# Substitutions in a nanobody against a Bacillales NUDIX protein

The starting design is a 120-residue nanobody (VHH), modelled against a NUDIX domain-containing protein from Bacillales.

Target sequence: MNHPIRVKAGALIIQDQKVLLAKFKDENGIHYNLPGGGVEKGESTSEAAVREAKEEAGVDVIVANLAFIYEYAPHQNDYIFGNTPNLSLFFDCRISGMDSPLPDSPDLNQVGAEWILIVKLETITLYPKIQPQIKAYAAGLYSADLIEESRLGK

Starting nanobody: EVQLVESGGGLVQAGGSLRLSCAASGFTSSNYLMTWYRQAPGKEREWVAAILHTGRTNYADSVKGRFTISRDNSKNTVYLQMNSLKPEDTAVYYCNVLDLDGEEEEGDYWGQGTQVTVSS

Structure prediction before any mutation:
Amino acid sequence: MNHPIRVKAGALIIQDQKVLLAKFKDENGIHYNLPGGGVEKGESTSEAAVREAKEEAGVDVIVANLAFIYEYAPHQNDYIFGNTPNLSLFFDCRISGMDSPLPDSPDLNQVGAEWILIVKLETITLYPKIQPQIKAYAAGLYSADLIEESRLGK
Amino acid sequence: EVQLVESGGGLVQAGGSLRLSCAASGFTSSNYLMTWYRQAPGKEREWVAAILHTGRTNYADSVKGRFTISRDNSKNTVYLQMNSLKPEDTAVYYCNVLDLDGEEEEGDYWGQGTQVTVSS
């Protein structure tokens, strides 16, 4: 059976030359993602980004604009992230409320959230591996582009 | 192997000018971002100015109107012209290149840095 494209939404939260990332630990070690996840029944993509920022990063945000779109096509990527194709919309988000503890039921394997200096993004494991695009976006020289997993660095 | 070599740092009086150079070798990507950062003693490394492979540029607010980033493709070199220097511009200045195509083994390359000291 074909897997339809799953729509996901996430938050790019940049403040004081840092980006806020969700932190995970699994059998392969520590890795990070932008806060994000599947769009749920009854919500828009921007509402999903706001919800995911709260759930995975513990912050209330407002959406400023679309930063970029990421696509995972399994057949082009040796199914490294599974069988489900996805299209993730990452929104530039601004914190509007104070920090709060992560919800009681964070994603499986999530161990926290962390502000990471953008200049140090190459020192961490980030999925998808879009450190260059985050840095270019933060520099004001990149936006509204489609980032395909098959074109990212190994 | 990609290498970045900065030069042009030195001691200058406030109000003076310096031009930094960053010579790149071994870099083959056509889609890239070249960035100048600086780090003052006891502070985090901070973004200063960037130039995209298309020639588009951007600057930190603290240096707008005083600093100009440019490049010379024939020499594979990026420059930072620093005018109207202030004591708060004192820092080690670093050149950085980002590969936006994924063609290089690393996505991020750094030079060794060059010291800029602005005396009052």

Numbering runs sequentially along each chain, without an antibody numbering scheme. All structures here are predicted, and every binding outcome is computed from them rather than measured.

The nanobody's framework lies against the target, with Y37, R45 and W110 on target V119, E44 on target L117 and W47 on target A139. CDR1 residue L33 touches target A136 and L141. From CDR2, L52, R56 and N58 gather around target L141, and N58 hydrogen-bonds to the backbone of target A139. In CDR3, L98 rests on target P132 and K135, and L100 on P132. Nanobody D108 forms a salt bridge with target K135 but lies near the like-charged target E122.

Each trial makes a substitution in the baseline, the best design so far.

## Trial 1: D108Y

What is the expected affinity change for the D108Y variant?

Result: A large decrease. Tyrosine removes the charge that pairs nanobody position 108 with target K135, and no reliable pose emerges. The lost salt bridge or the ring's bulk may be responsible in this setting.

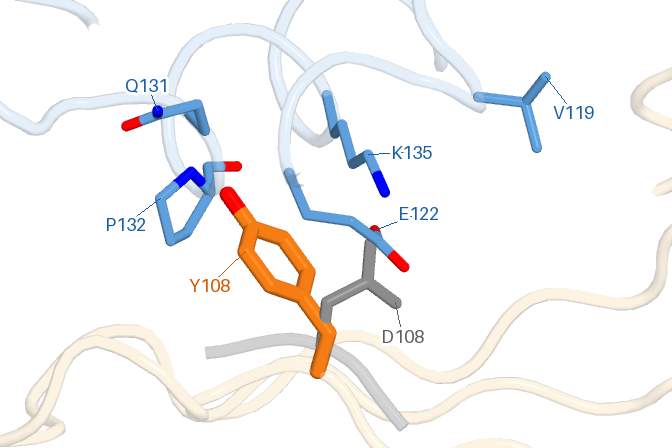
D108Y near target E122, P132 and K135, with the old side chain gray, the new one orange and target residues blue. Here and below, any dashes link polar atoms that lie close in one sampled model; a bond that most other predictions lack is treated as absent in the text.

## Trial 2: E104D

In what direction, if any, would E104D move predicted binding?

Result: Downward. This CDR3 substitution keeps the negative charge on a shorter side chain. Neither residue makes steady contact with the target, so the contacts do not explain the loss.

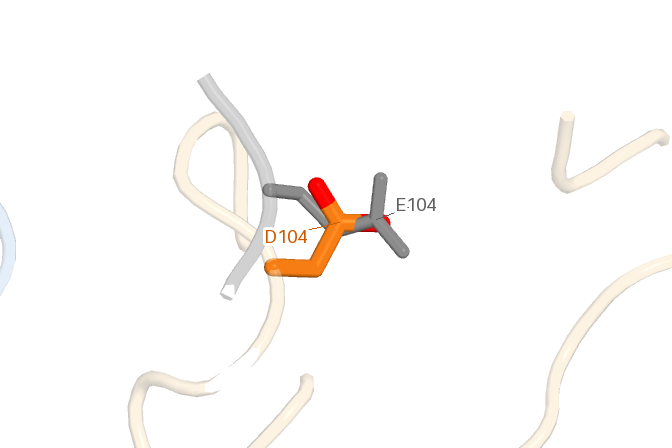
E104D, with no target residue close enough to draw.

## Trial 3: N58T

After N58T, is the nanobody predicted to attach better than before?

Result: No, far less well, and its placement becomes uncertain. The asparagine hydrogen-bonds to the backbone of target A139 and lies against target L141. Threonine is also polar, but is probably too short to make the same bond.

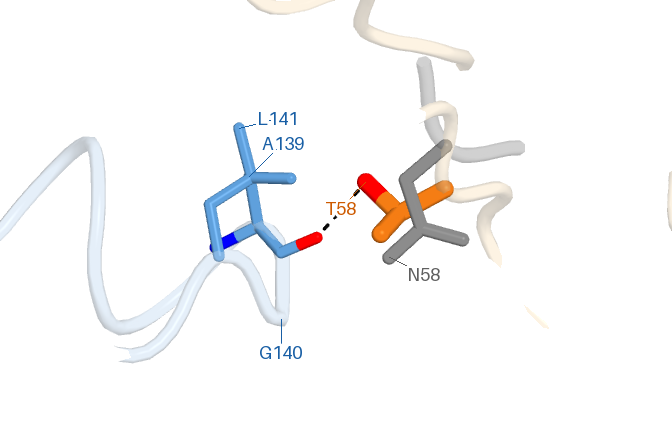
N58T beside target A139, G140 and L141.

## Trial 4: A50Y

Is the A50Y variant expected to hold onto the target as well as before?

Result: No, it holds on much less well. The CDR2 alanine only grazes target A139 and L141, and the variant has no dependable pose. A large ring likely cannot fit in that space.

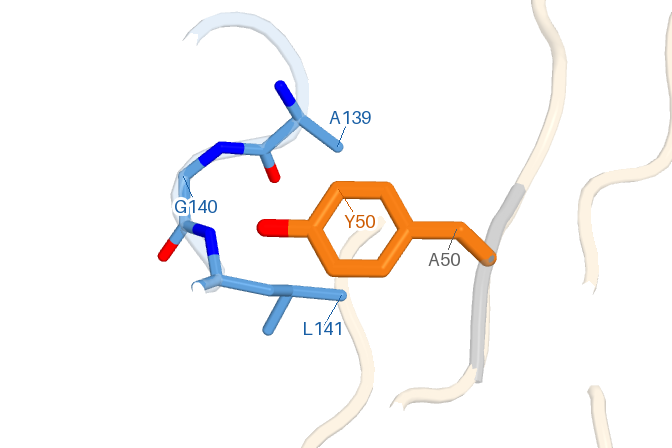
A50Y laid onto the earlier design's pose, near target A139, G140 and L141.

## Trial 5: L52K

How is affinity expected to change with L52K?

Result: It falls sharply. Nanobody L52 makes a hydrophobic contact with target L141, whereas the lysine variant cannot be placed with confidence. A charged group is plausibly a poor partner for this nonpolar side chain.

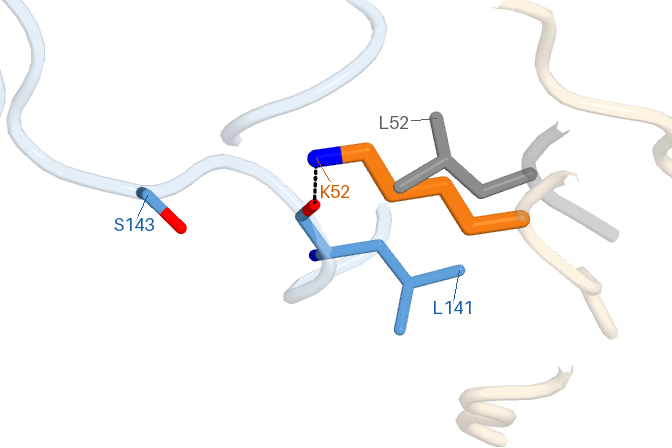
L52K near target L141 and S143.

## Trial 6: T57S

Which way, if any, would T57S move modelled binding?

Result: Upward. Serine keeps the hydroxyl and drops a methyl group. Both residues merely brush target L141 from CDR2, so the contacts offer no clear reason for the gain. T57S joins the baseline.

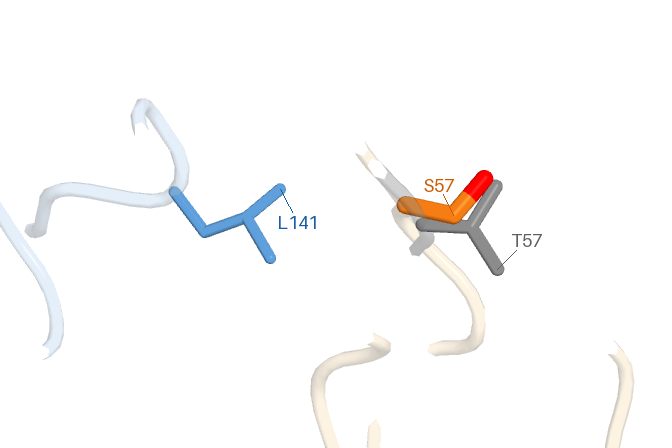
T57S beside target L141.

## Trial 7: E103R

Is the nanobody predicted to attach better with E103R?

Result: No, about as before. The charge reverses, but neither CDR3 side chain steadily touches the target. Elsewhere, nanobody R56 gains a hydrogen bond to the backbone of target G140, without a net benefit. The baseline keeps E103.

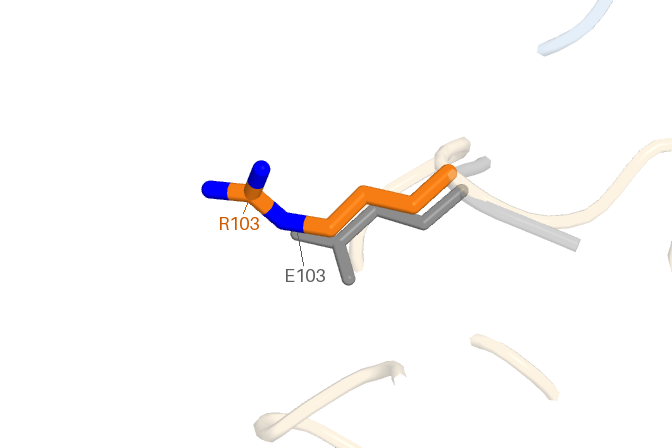
E103R, with no target residue within drawing range.

## Trial 8: D108Y

With S57 in place, is the D108Y variant expected to hold on as well as the baseline?

Result: No, it holds on less well. Tyrosine lies against target E122, as the aspartate does in this baseline, but gives up the salt bridge to target K135 without packing there instead. New hydrogen bonds, from nanobody R56 to the target G140 backbone and from nanobody W110 to target E122, apparently do not compensate.

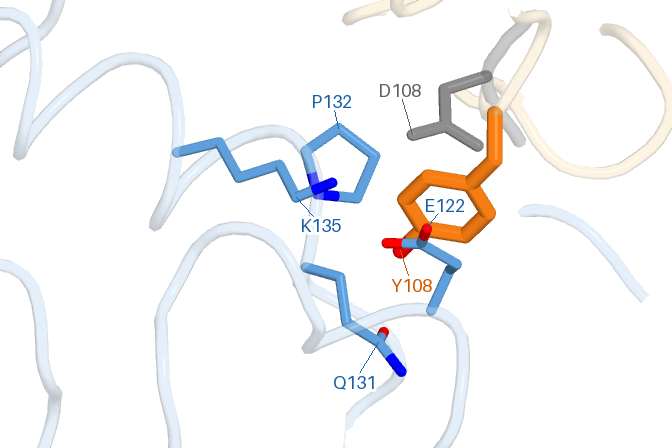
D108Y among target E122, Q131, P132 and K135.

## Trial 9: G102M

What affinity change is expected for G102M?

Result: A large decrease, with no trustworthy pose. The CDR3 glycine barely reaches target G153. Methionine may crowd this spot, or prevent a backbone conformation that glycine allows.

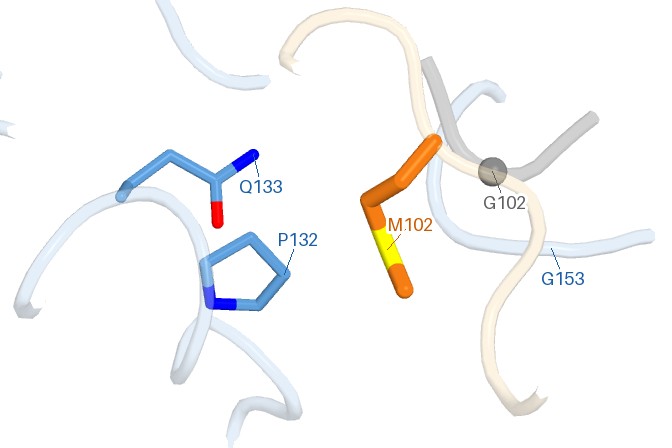
G102M near target P132, Q133 and G153.

## Trial 10: L98V

In what direction, if any, would L98V shift predicted binding?

Result: Upward. The leucine touches target P132 and K135, while the shorter valine keeps only P132. Nanobody W47 also gains contact with target Q17. A smaller hydrophobic residue may let the surfaces settle together more comfortably. L98V joins T57S in the baseline.

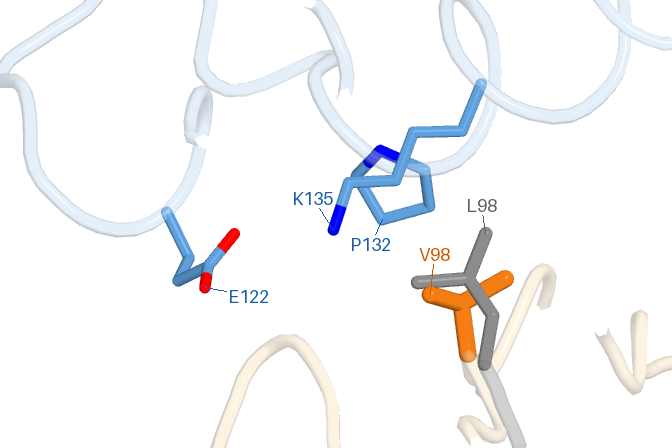
L98V near target E122, P132 and K135.

## Trial 11: E103R

On the baseline containing V98, is E103R predicted to improve attachment?

Result: No, it stays about the same. Again neither glutamate nor arginine has a lasting target contact, which suggests that charge matters little here. The substitution is not kept.

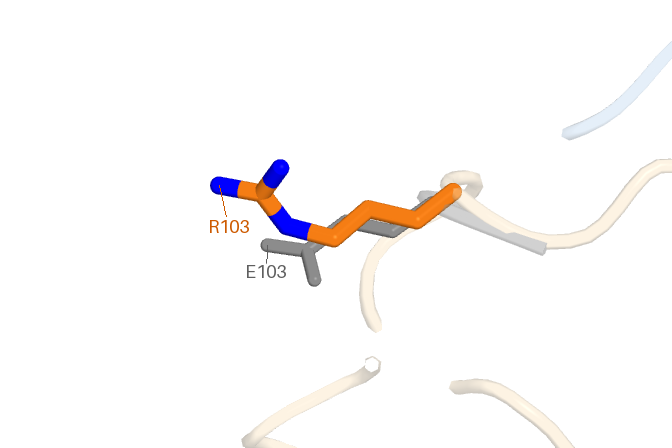
E103R, with no target residue near enough to show.

## Trial 12: I51V

Is the I51V variant expected to hold on as well as before?

Result: Yes, just as well. Both hydrophobic residues only skim target L141, so the extra carbon of this CDR2 isoleucine seems to contribute little. The baseline retains I51.

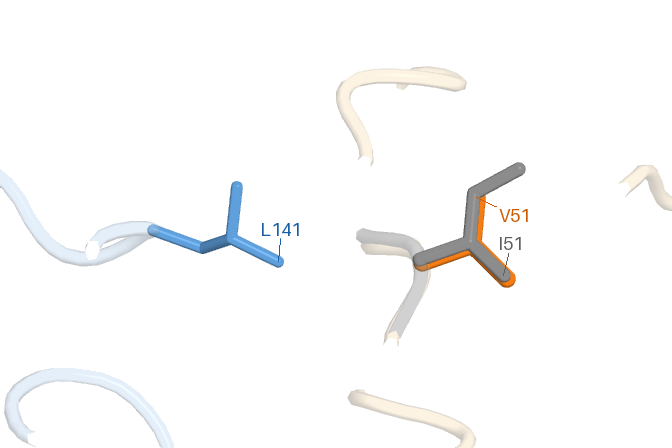
I51V beside target L141.

## Trial 13: L33G

What is the expected effect of L33G on affinity?

Result: A steep drop, and the pose becomes doubtful. In this baseline, nanobody L33 rests on target A136 in a helix. Glycine removes that hydrophobic side chain, probably leaving a gap and perhaps loosening CDR1.

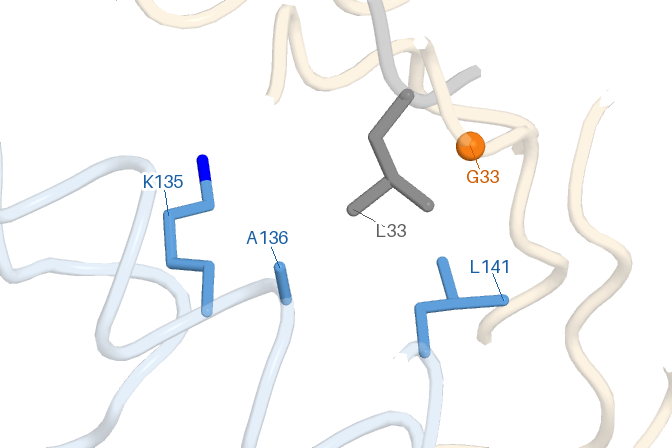
L33G near target K135, A136 and L141.

## Trial 14: G102L

Where, if anywhere, would G102L move modelled binding?

Result: Downward. The glycine lightly touches target R151, L152 and G153, while leucine makes no steady contact. Together with the methionine result, this suggests that CDR3 needs a small or flexible residue here.

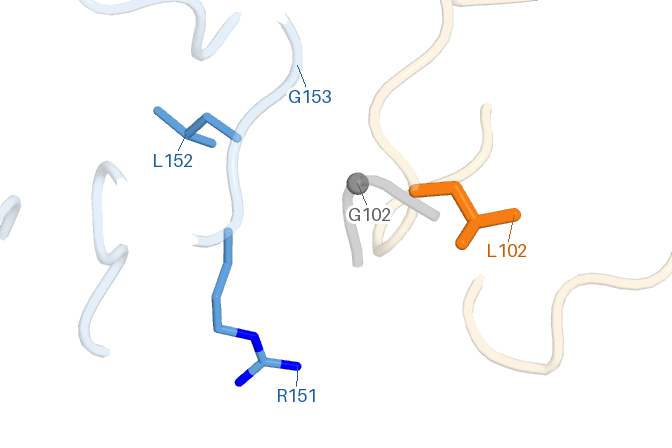
G102L near target R151, L152 and G153.

## Trial 15: G107A

After G107A, is the nanobody predicted to attach better?

Result: No, much as before. The glycine grazes target P132, and alanine adds a faint touch on target E122. This CDR3 position seems to accept a methyl group without profiting from it, so G107 stays.

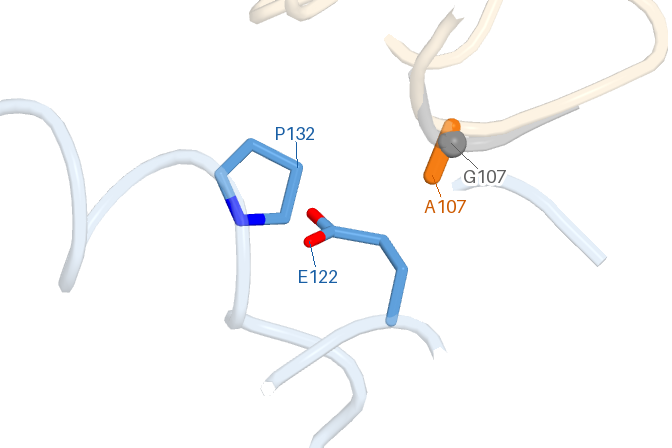
G107A near target E122 and P132.

## Trial 16: D108A

Is the D108A variant expected to keep its hold on the target?

Result: Yes, about as well as before. Alanine still touches target E122, but loses both the salt bridge to target K135 and the like-charge pairing with E122. Those effects may roughly cancel. Nanobody W47 also loses contact with target Q17. The baseline is unchanged.

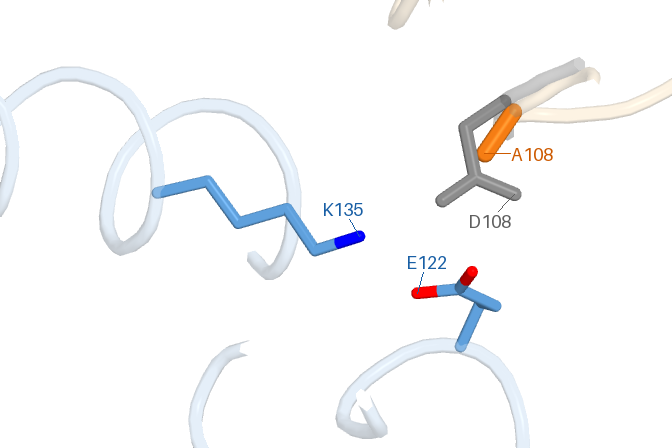
D108A beside target E122 and K135.

## Trial 17: N58M

What is the expected affinity change for the N58M variant?

Result: A large decrease, leaving no convincing pose. Methionine could in principle pack against target L141, but cannot donate the asparagine's hydrogen bond to the target A139 backbone. As with threonine, losing that bond is a likely cause.

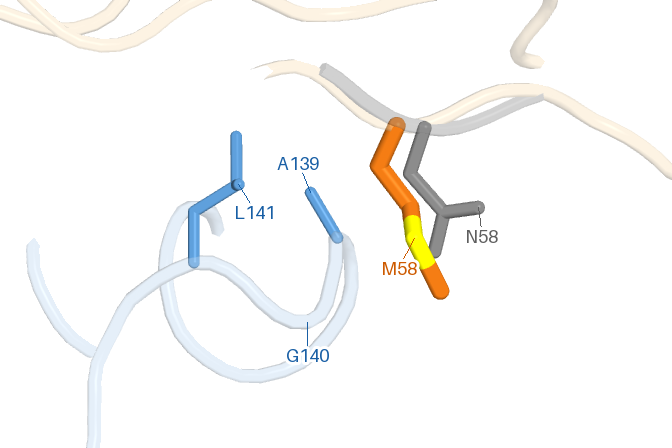
N58M beside target A139, G140 and L141.

## Trial 18: D108Y

With S57 and V98 both present, in what direction would D108Y move predicted binding?

Result: Upward. Tyrosine now packs against target E122, P132 and K135, replacing the aspartate's mixed attraction and repulsion, although nanobody R45 loses contact with target V119. The only sequence difference from trial 8 is L98V. Since leucine occupies space against P132 and K135, shortening it plausibly makes room for the ring. D108Y is carried forward.

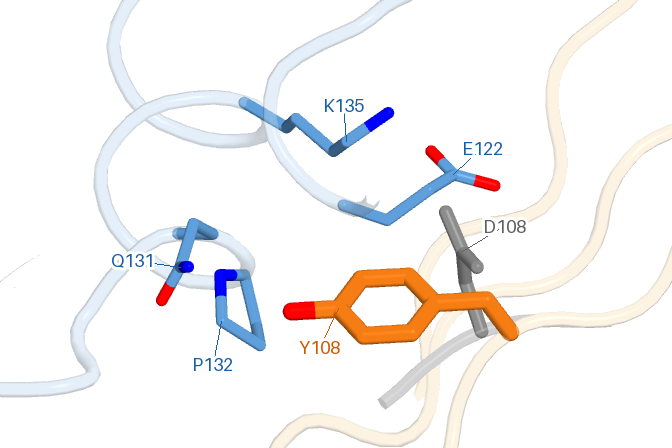
D108Y among target E122, Q131, P132 and K135.

## The final design

The best design carries T57S/L98V/D108Y. It is predicted to bind far better than the starting nanobody, and its interface is modelled with confidence.

Final nanobody: EVQLVESGGGLVQAGGSLRLSCAASGFTSSNYLMTWYRQAPGKEREWVAAILHTGRSNYADSVKGRFTISRDNSKNTVYLQMNSLKPEDTAVYYCNVVDLDGEEEEGYYWGQGTQVTVSS

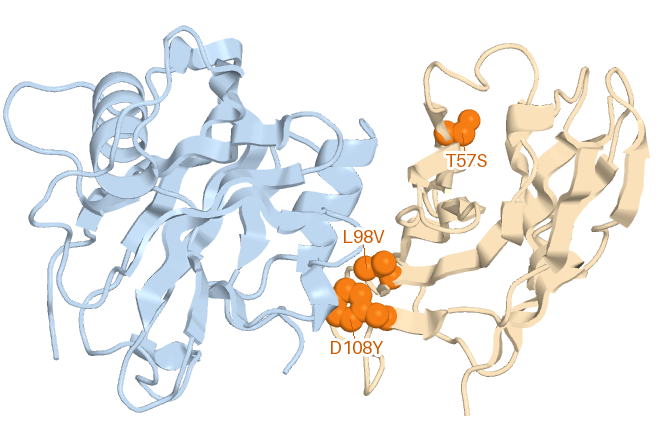
The whole final complex, with the target pale blue, the nanobody pale orange and side chains that differ from the start as orange spheres.

## What this target wants from a binder

Along the target's helical surface around P132, K135 and A136, the predictions favor closely fitted hydrophobic side chains: nanobody L33, V98, L100 and Y108. The tyrosine is favored with valine at 98 and disfavored with leucine there, so these positions are best chosen together.

Around target A139, G140 and L141, the predictions favor leucine at nanobody position 52, alanine over tyrosine at 50, and asparagine at 58 for its hydrogen bond to the target backbone. Serine is preferred to threonine at 57, for unclear reasons.

Other contacts in the final model are not tested by substitution. Nanobody R56 hydrogen-bonds to the backbone of target G140 and L141. In the framework, Y37 and W110 cover target V119, W110 hydrogen-bonds to target E122, W47 meets target Q17 and A139, and E44 pairs with target K120.

On the nanobody, the predictions argue against bulk at 50 or 102, lysine at 52, removing the side chain at 33, replacing N58 and shortening E104. The substitutions tried at 51, 103 and 107 make little predicted difference.